A phenylalanine set in a loop, with a lysine on one side and an arginine on the other, is the most distinctive residue of this site on the ribosome hibernation promoting factor from Acidobacteriota.

The target sequence is: MKVIYTGRHVEVSDALRASAQEGLDKMQAYLDDIIDVHVIFSVEKFRHMAEITLKTRTADFVASAESPDMYQSLAQALDKLETQAHKHAGKRQTGLSVKVHEALATEREA

The starting design, a helical minibinder of 92 residues, is: SLLPAIAAKLIPFLAIVEYLLKNGLFNEESVEALQDIQGALSKAYKKEFDRQVKKNGGKPTKKVLREFKEAQKYQNKVFKILKKMEKILENQ

All the structures and effects on binding described here come from a predictive model, and none from a laboratory measurement. Substitutions always refer to the binder.

## Variant 1: Q35E and N76M

Q35E puts a charge on helix 2, and N76M replaces an amide on helix 3 with a hydrophobic chain. The starting design cannot be placed reliably on the target, so its contacts are unknown. The binder bearing both is predicted to engage the target less tightly than the start. It too lacks a reliable placement, which leaves the loss unexplained.

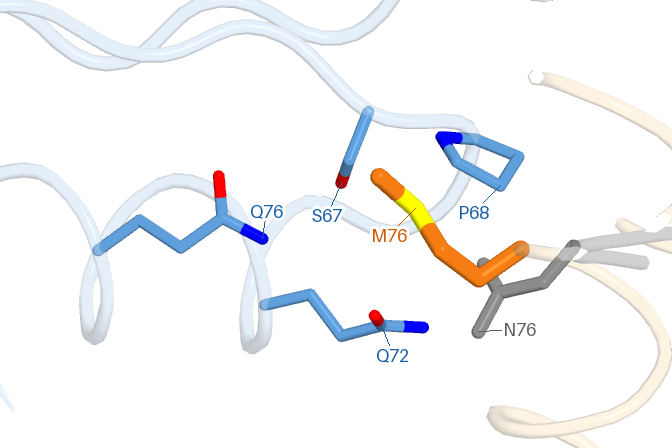
N76M near target S67, P68, Q72 and Q76, with the old side chain gray, the new one orange and target residues blue. These views use one predicted model apiece and draw its polar contacts as dashes; the discussion ignores those that don't recur across predictions.

## Variant 2: Q38V and E86P

Should the binder carry Q38V on helix 2 and E86P on helix 3, its affinity is expected to fall. No clear binding mode emerges. Proline may disturb the helix, but its effect cannot be separated from the valine's.

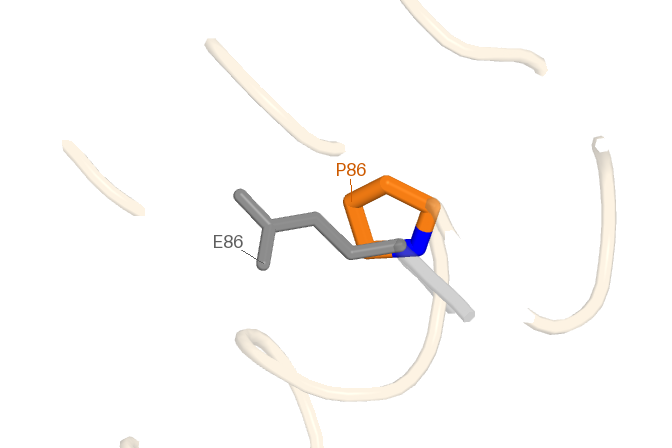
E86P, with the old binder laid onto the new pose and no target residue near enough to draw.

## Variant 3: Q38M and K83H

With Q38M installed on helix 2 and K83H on helix 3, the model predicts an inferior binder. The docking stays uncertain, and neither substitution can be singled out.

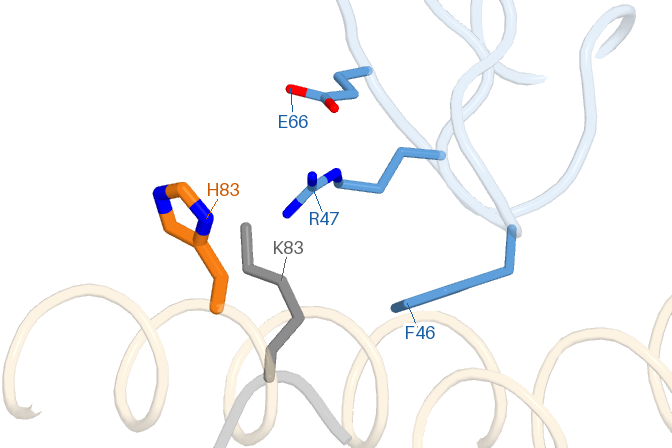
K83H beside target F46, R47 and E66.

## Variant 4: E86I

Here a helix 3 glutamate becomes a branched hydrophobic residue. The E86I mutant is expected to bind less avidly than the start. There are no dependable contacts to say why.

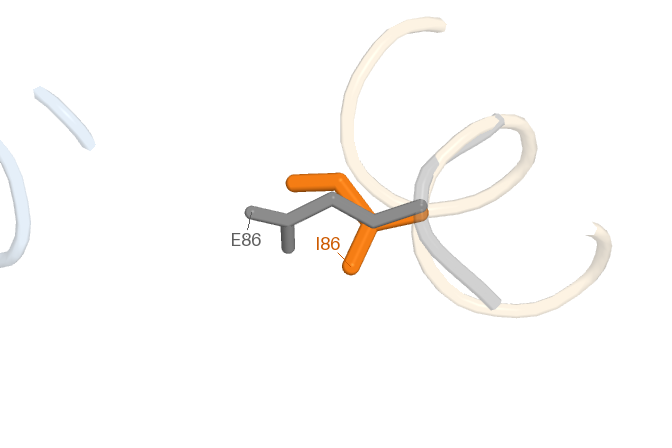
E86I, with the old binder overlaid on the new pose and no target residue within drawing range.

## Variant 5: F79L and K83V

Helix 3 trades an aromatic ring and a positive charge for two aliphatic side chains. All told, the F79L and K83V variant binds more weakly in the prediction. Its position on the target is again unresolved.

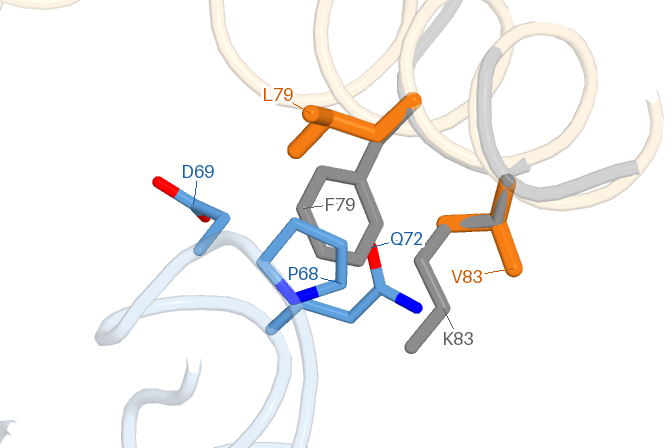
F79L and K83V near target P68, D69 and Q72, with the old binder laid onto the new pose.

## Variant 6: D50E

D50E lengthens an acidic side chain on helix 2 by one methylene. The binder bearing it is computed to engage the target about as tightly as the start does. It still has no settled placement, and the start remains the working design.

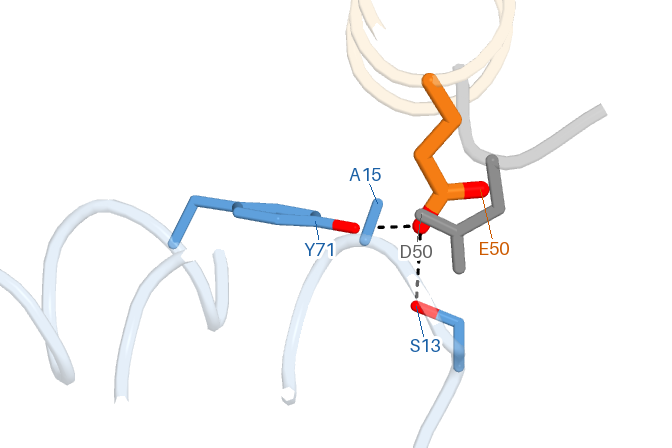
D50E with target S13, A15 and Y71.

## Variant 7: K46Q

K46Q exchanges a helix 2 lysine, whose contacts are unknown, for a neutral amide. Should the binder carry it, predicted affinity rises sharply. The complex is now well defined: binder Q46 hydrogen bonds to target H48 and the backbone of target M70, and rests against target D69. An amide can both donate and accept hydrogen bonds, and probably fits here without the cost of burying lysine's charge. This becomes the working design.

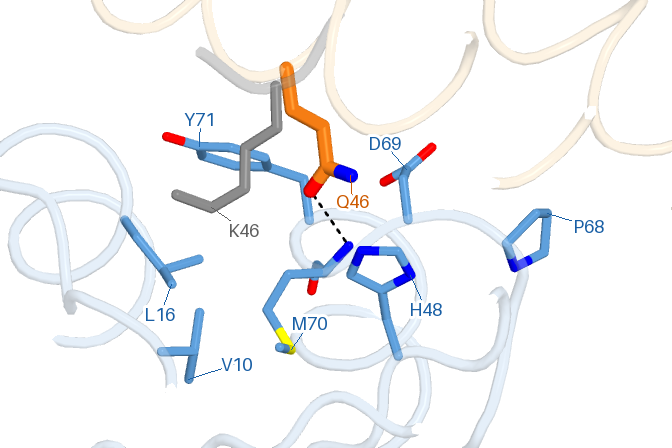
K46Q among target H48, P68, D69, M70 and Y71.

## Variant 8: F79Y

Binder F79, on helix 3, lies against target F46, S67 and P68. The F79Y mutant is predicted to bind much as the working design does. Tyrosine keeps that packing and adds a hydrogen bond to target E66, which may only repay the cost of taking water from the hydroxyl. Phenylalanine stays.

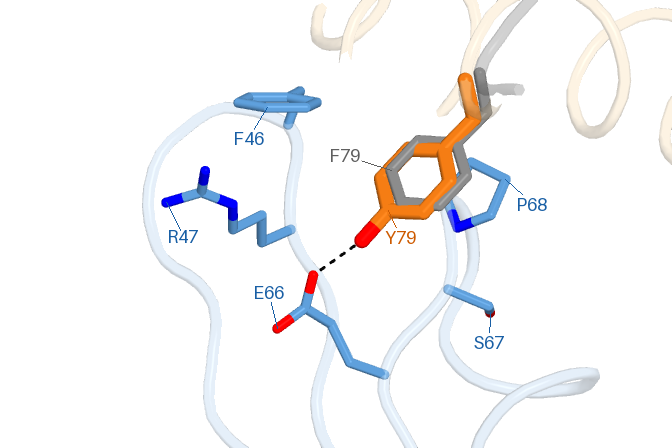
F79Y with target F46, R47, E66, S67 and P68.

## Variant 9: E86V

In the working design, binder E86 forms a salt bridge with target R47. With E86V installed, the binder is expected to prove inferior. Valine finds no lasting partner, and binder D50 also loses its hydrogen bond to target S13. The missing charge pair is the likeliest cause.

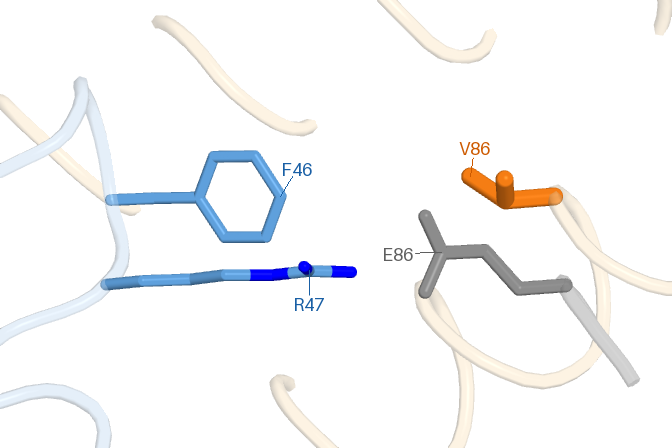
E86V beside target F46 and R47.

## Variant 10: N76M

N76M now comes alone, replacing an asparagine that hydrogen bonds to target Q72. All told, this variant is modelled as binding more weakly than the working design. Methionine leans on target P68 and Q72, but that packing apparently cannot make up for the polar bond.

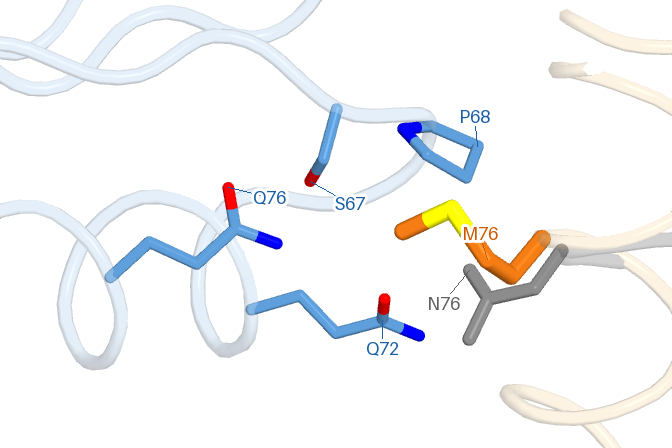
N76M with target S67, P68, Q72 and Q76.

## Variant 11: E86W

E86W puts a large aromatic ring in place of the glutamate paired with target R47. The binder bearing it is predicted to engage less tightly than the working design. Tryptophan makes no consistent contact, and binder Q38 comes away from target F46. As with valine, a hydrophobic side chain seems a poor replacement for the charge.

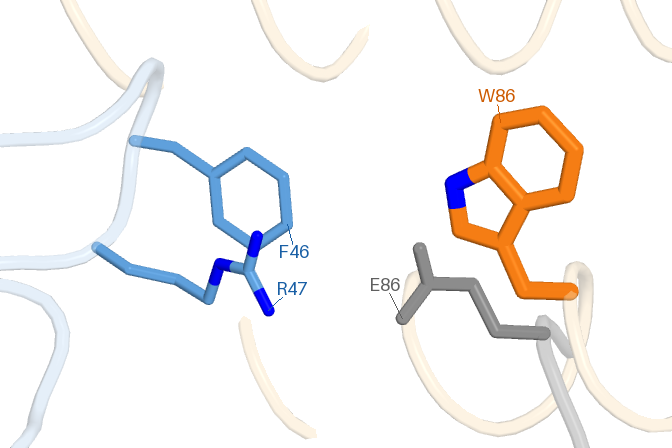
E86W near target F46 and R47.

## Variant 12: S42W and F79E

Binder S42, on helix 2, hydrogen bonds to the backbone of target P68, while binder F79 covers target F46, S67 and P68. Should the binder carry S42W and F79E, its computed affinity falls steeply. The model can no longer place it with confidence. Tryptophan may be too large for the serine's space, and glutamate may be unwelcome on a nonpolar patch beside target E66; either could be responsible.

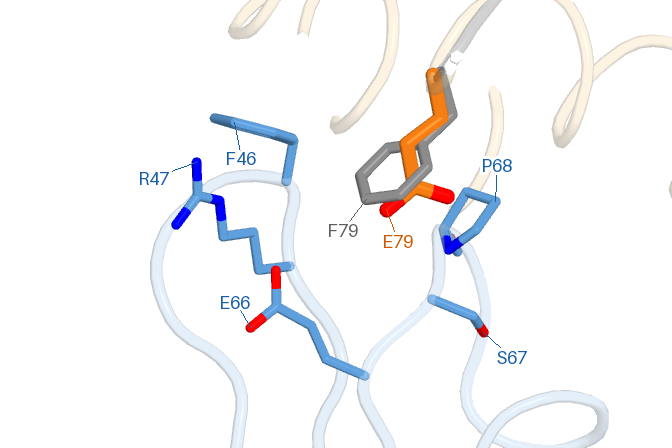
F79E near target F46, R47, E66, S67 and P68, with the variant laid onto the earlier design's pose.

## Variant 13: S42T and Q72H

S42T adds a methyl group to the serine bonded to the target P68 backbone. Q72H replaces a helix 3 glutamine that hydrogen bonds to target D69 and touches both it and target Q72. With the pair installed, the model predicts a superior binder.

Binder T42 keeps the backbone bond and also meets target H48, while binder H72 touches only target Q72. Elsewhere, binder Q75 gains a hydrogen bond to target Q72, and binder F79 and L82 gain packing against target E66 and F46, respectively. In exchange, binder Y45 lets go of target D69, and binder Q46 loses its bond to target H48. The gain may come from this resettling of the interface, and neither substitution can take sole credit. Both enter the working design.

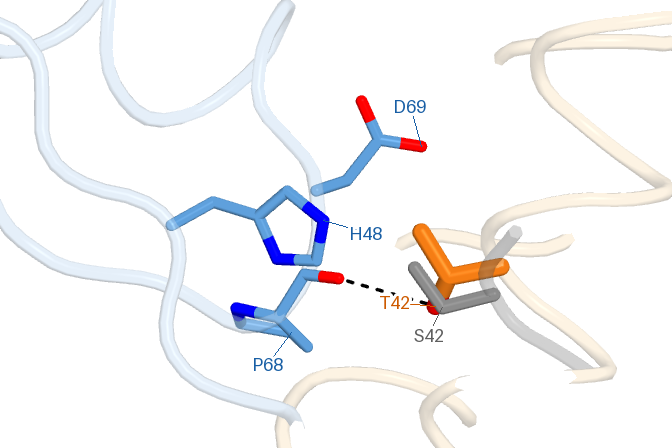
S42T with target H48, P68 and D69.

## Variant 14: N76L

N76L swaps the asparagine bonded to target Q72 for a nonpolar residue of similar shape. The mutant is expected to bind far less avidly than the working design. Its placement becomes unreliable. Taken with the methionine result, this suggests that the position needs its hydrogen bond.

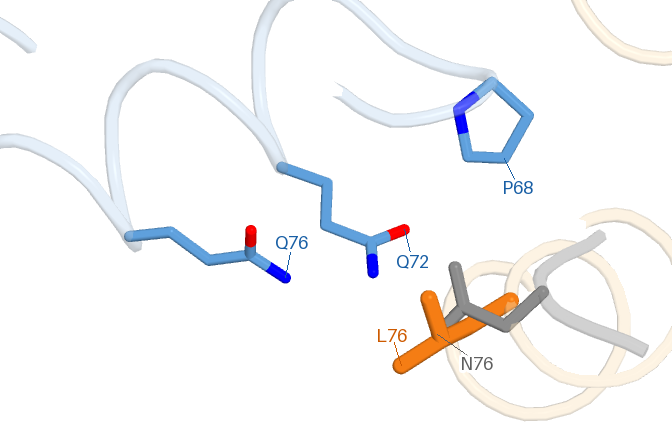
N76L near target P68, Q72 and Q76.

## Variant 15: L82D and E86D

On helix 3, binder L82 sits against target F46, and binder E86 pairs with target R47. All told, the L82D and E86D variant is predicted to bind much more weakly. No well-defined complex remains. The first aspartate may put charge against an aromatic ring, the second may fall short of the arginine, and both could weaken the helix, but their shares are unknown.

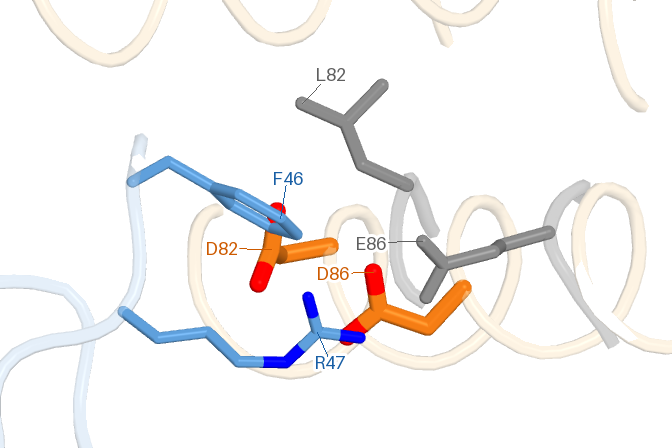
L82D and E86D near target F46 and R47, with the variant overlaid on the earlier design's pose.

## Variant 16: H72Q and Q75G

H72Q restores glutamine where histidine touches target Q72. Q75G removes a helix 3 side chain that lies on target P68 and hydrogen bonds to target Q72. The binder bearing both is computed to engage far less tightly than the working design.

Binder Q72 and Y45 recover their bonds to target D69, and binder T42 shifts its packing from target H48 to P68. Glycine only grazes target P68. Losing the Q75 side chain, along with glycine's low helix propensity, plausibly outweighs the recovered contacts, though the reversion may contribute too.

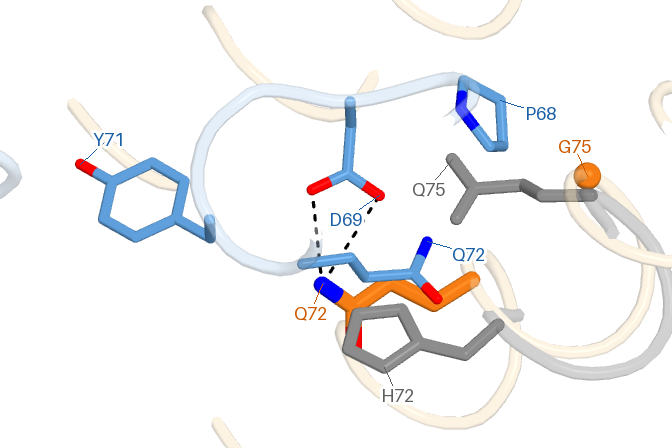
H72Q and Q75G with target P68, D69, Y71 and Q72.

## Variant 17: K69M

Binder K69, on helix 3, touches A110, the target's last residue. Should the binder carry K69M, its predicted affinity holds roughly steady. Methionine makes no persistent contact, so the touch on the target's tail probably matters little. The working design keeps lysine.

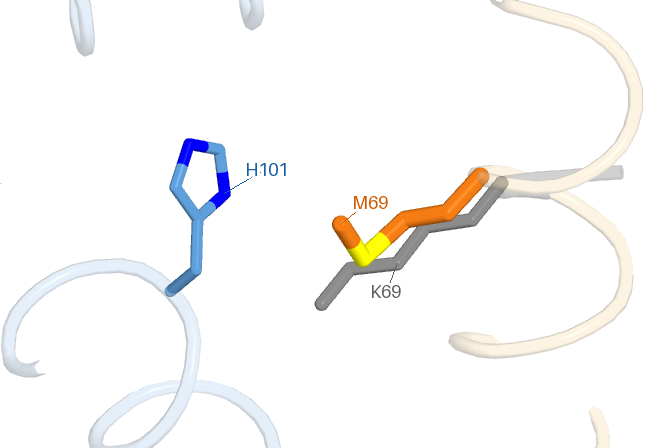
K69M near target H101, with the old binder laid onto the new pose.

## Variant 18: Q75S

Q75S shortens the glutamine that spans target P68 and Q72. With it installed, the binder is expected to prove markedly inferior. Serine still touches target P68 but makes no bond to target Q72, while binder T42 and Y45 pick up contacts with target D69. Since this substitution stands alone, it strengthens the inference that glutamine's reach matters here.

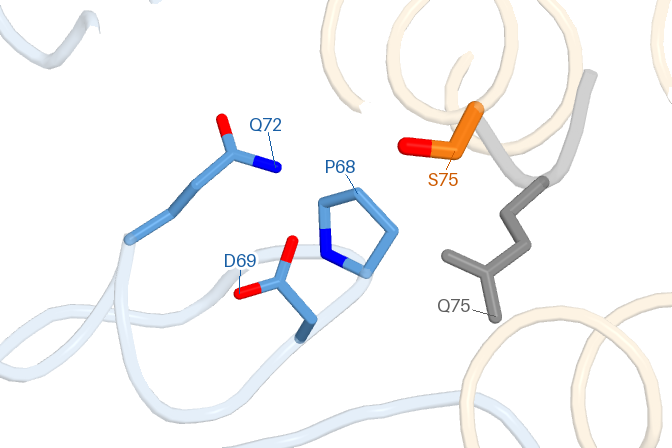
Q75S with target P68, D69 and Q72.

## Variant 19: Q46M

Binder Q46 now rests on target D69 and Y71 and hydrogen bonds to the backbone of target M70. The Q46M mutant is predicted to bind much less avidly than the working design. Methionine fits against target H48, D69, M70 and Y71 but lacks the backbone bond. Glutamine outperforms both lysine and methionine, which points to its amide as the useful feature.

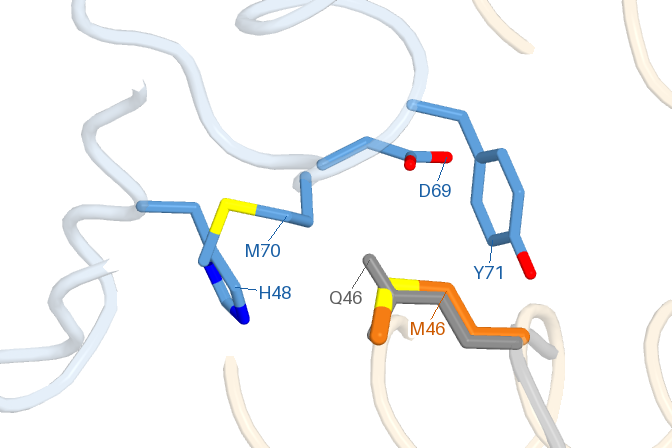
Q46M among target H48, D69, M70 and Y71.

## What the target wants

The best design overall is variant 13, which carries S42T, K46Q and Q72H and is predicted to bind far better than the start, with a confidently modelled interface.

Its sequence is: SLLPAIAAKLIPFLAIVEYLLKNGLFNEESVEALQDIQGALTKAYQKEFDRQVKKNGGKPTKKVLREFKEAHKYQNKVFKILKKMEKILENQ

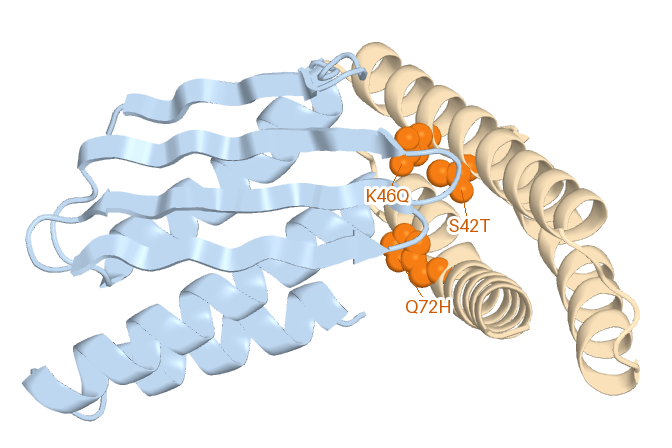
The whole final complex, with the target pale blue, the binder pale orange and side chains that differ from the start as orange spheres.

The predictions favor neutral amides facing the target's stretch from P68 to Q72. Binder Q46 bonds to the backbone of target M70, and binder Q75 and N76 both bond to target Q72. Binder position 42 appears to suit a small hydroxyl residue that reaches the target P68 backbone, with threonine favored when accompanied by histidine at binder position 72.

Around target F46, the predictions favor nonpolar packing edged with complementary charges. Binder position 79 takes phenylalanine or tyrosine, binder L82 adds packing, and binder E86 pairs with target R47. The model also pairs binder E32 with target K45 and binder K83 with target E66, and sets binder F49 and F68 against target Y71, though no variant tests these individually.

The predictions disfavor lysine or methionine at binder position 46, hydrophobic residues at 76 or 86, and short side chains at 75. Bulk at 42 and acids at 79 or 82 also look risky, on the evidence of paired substitutions only. On this surface, extra packing is not expected to replace a well-placed hydrogen bond.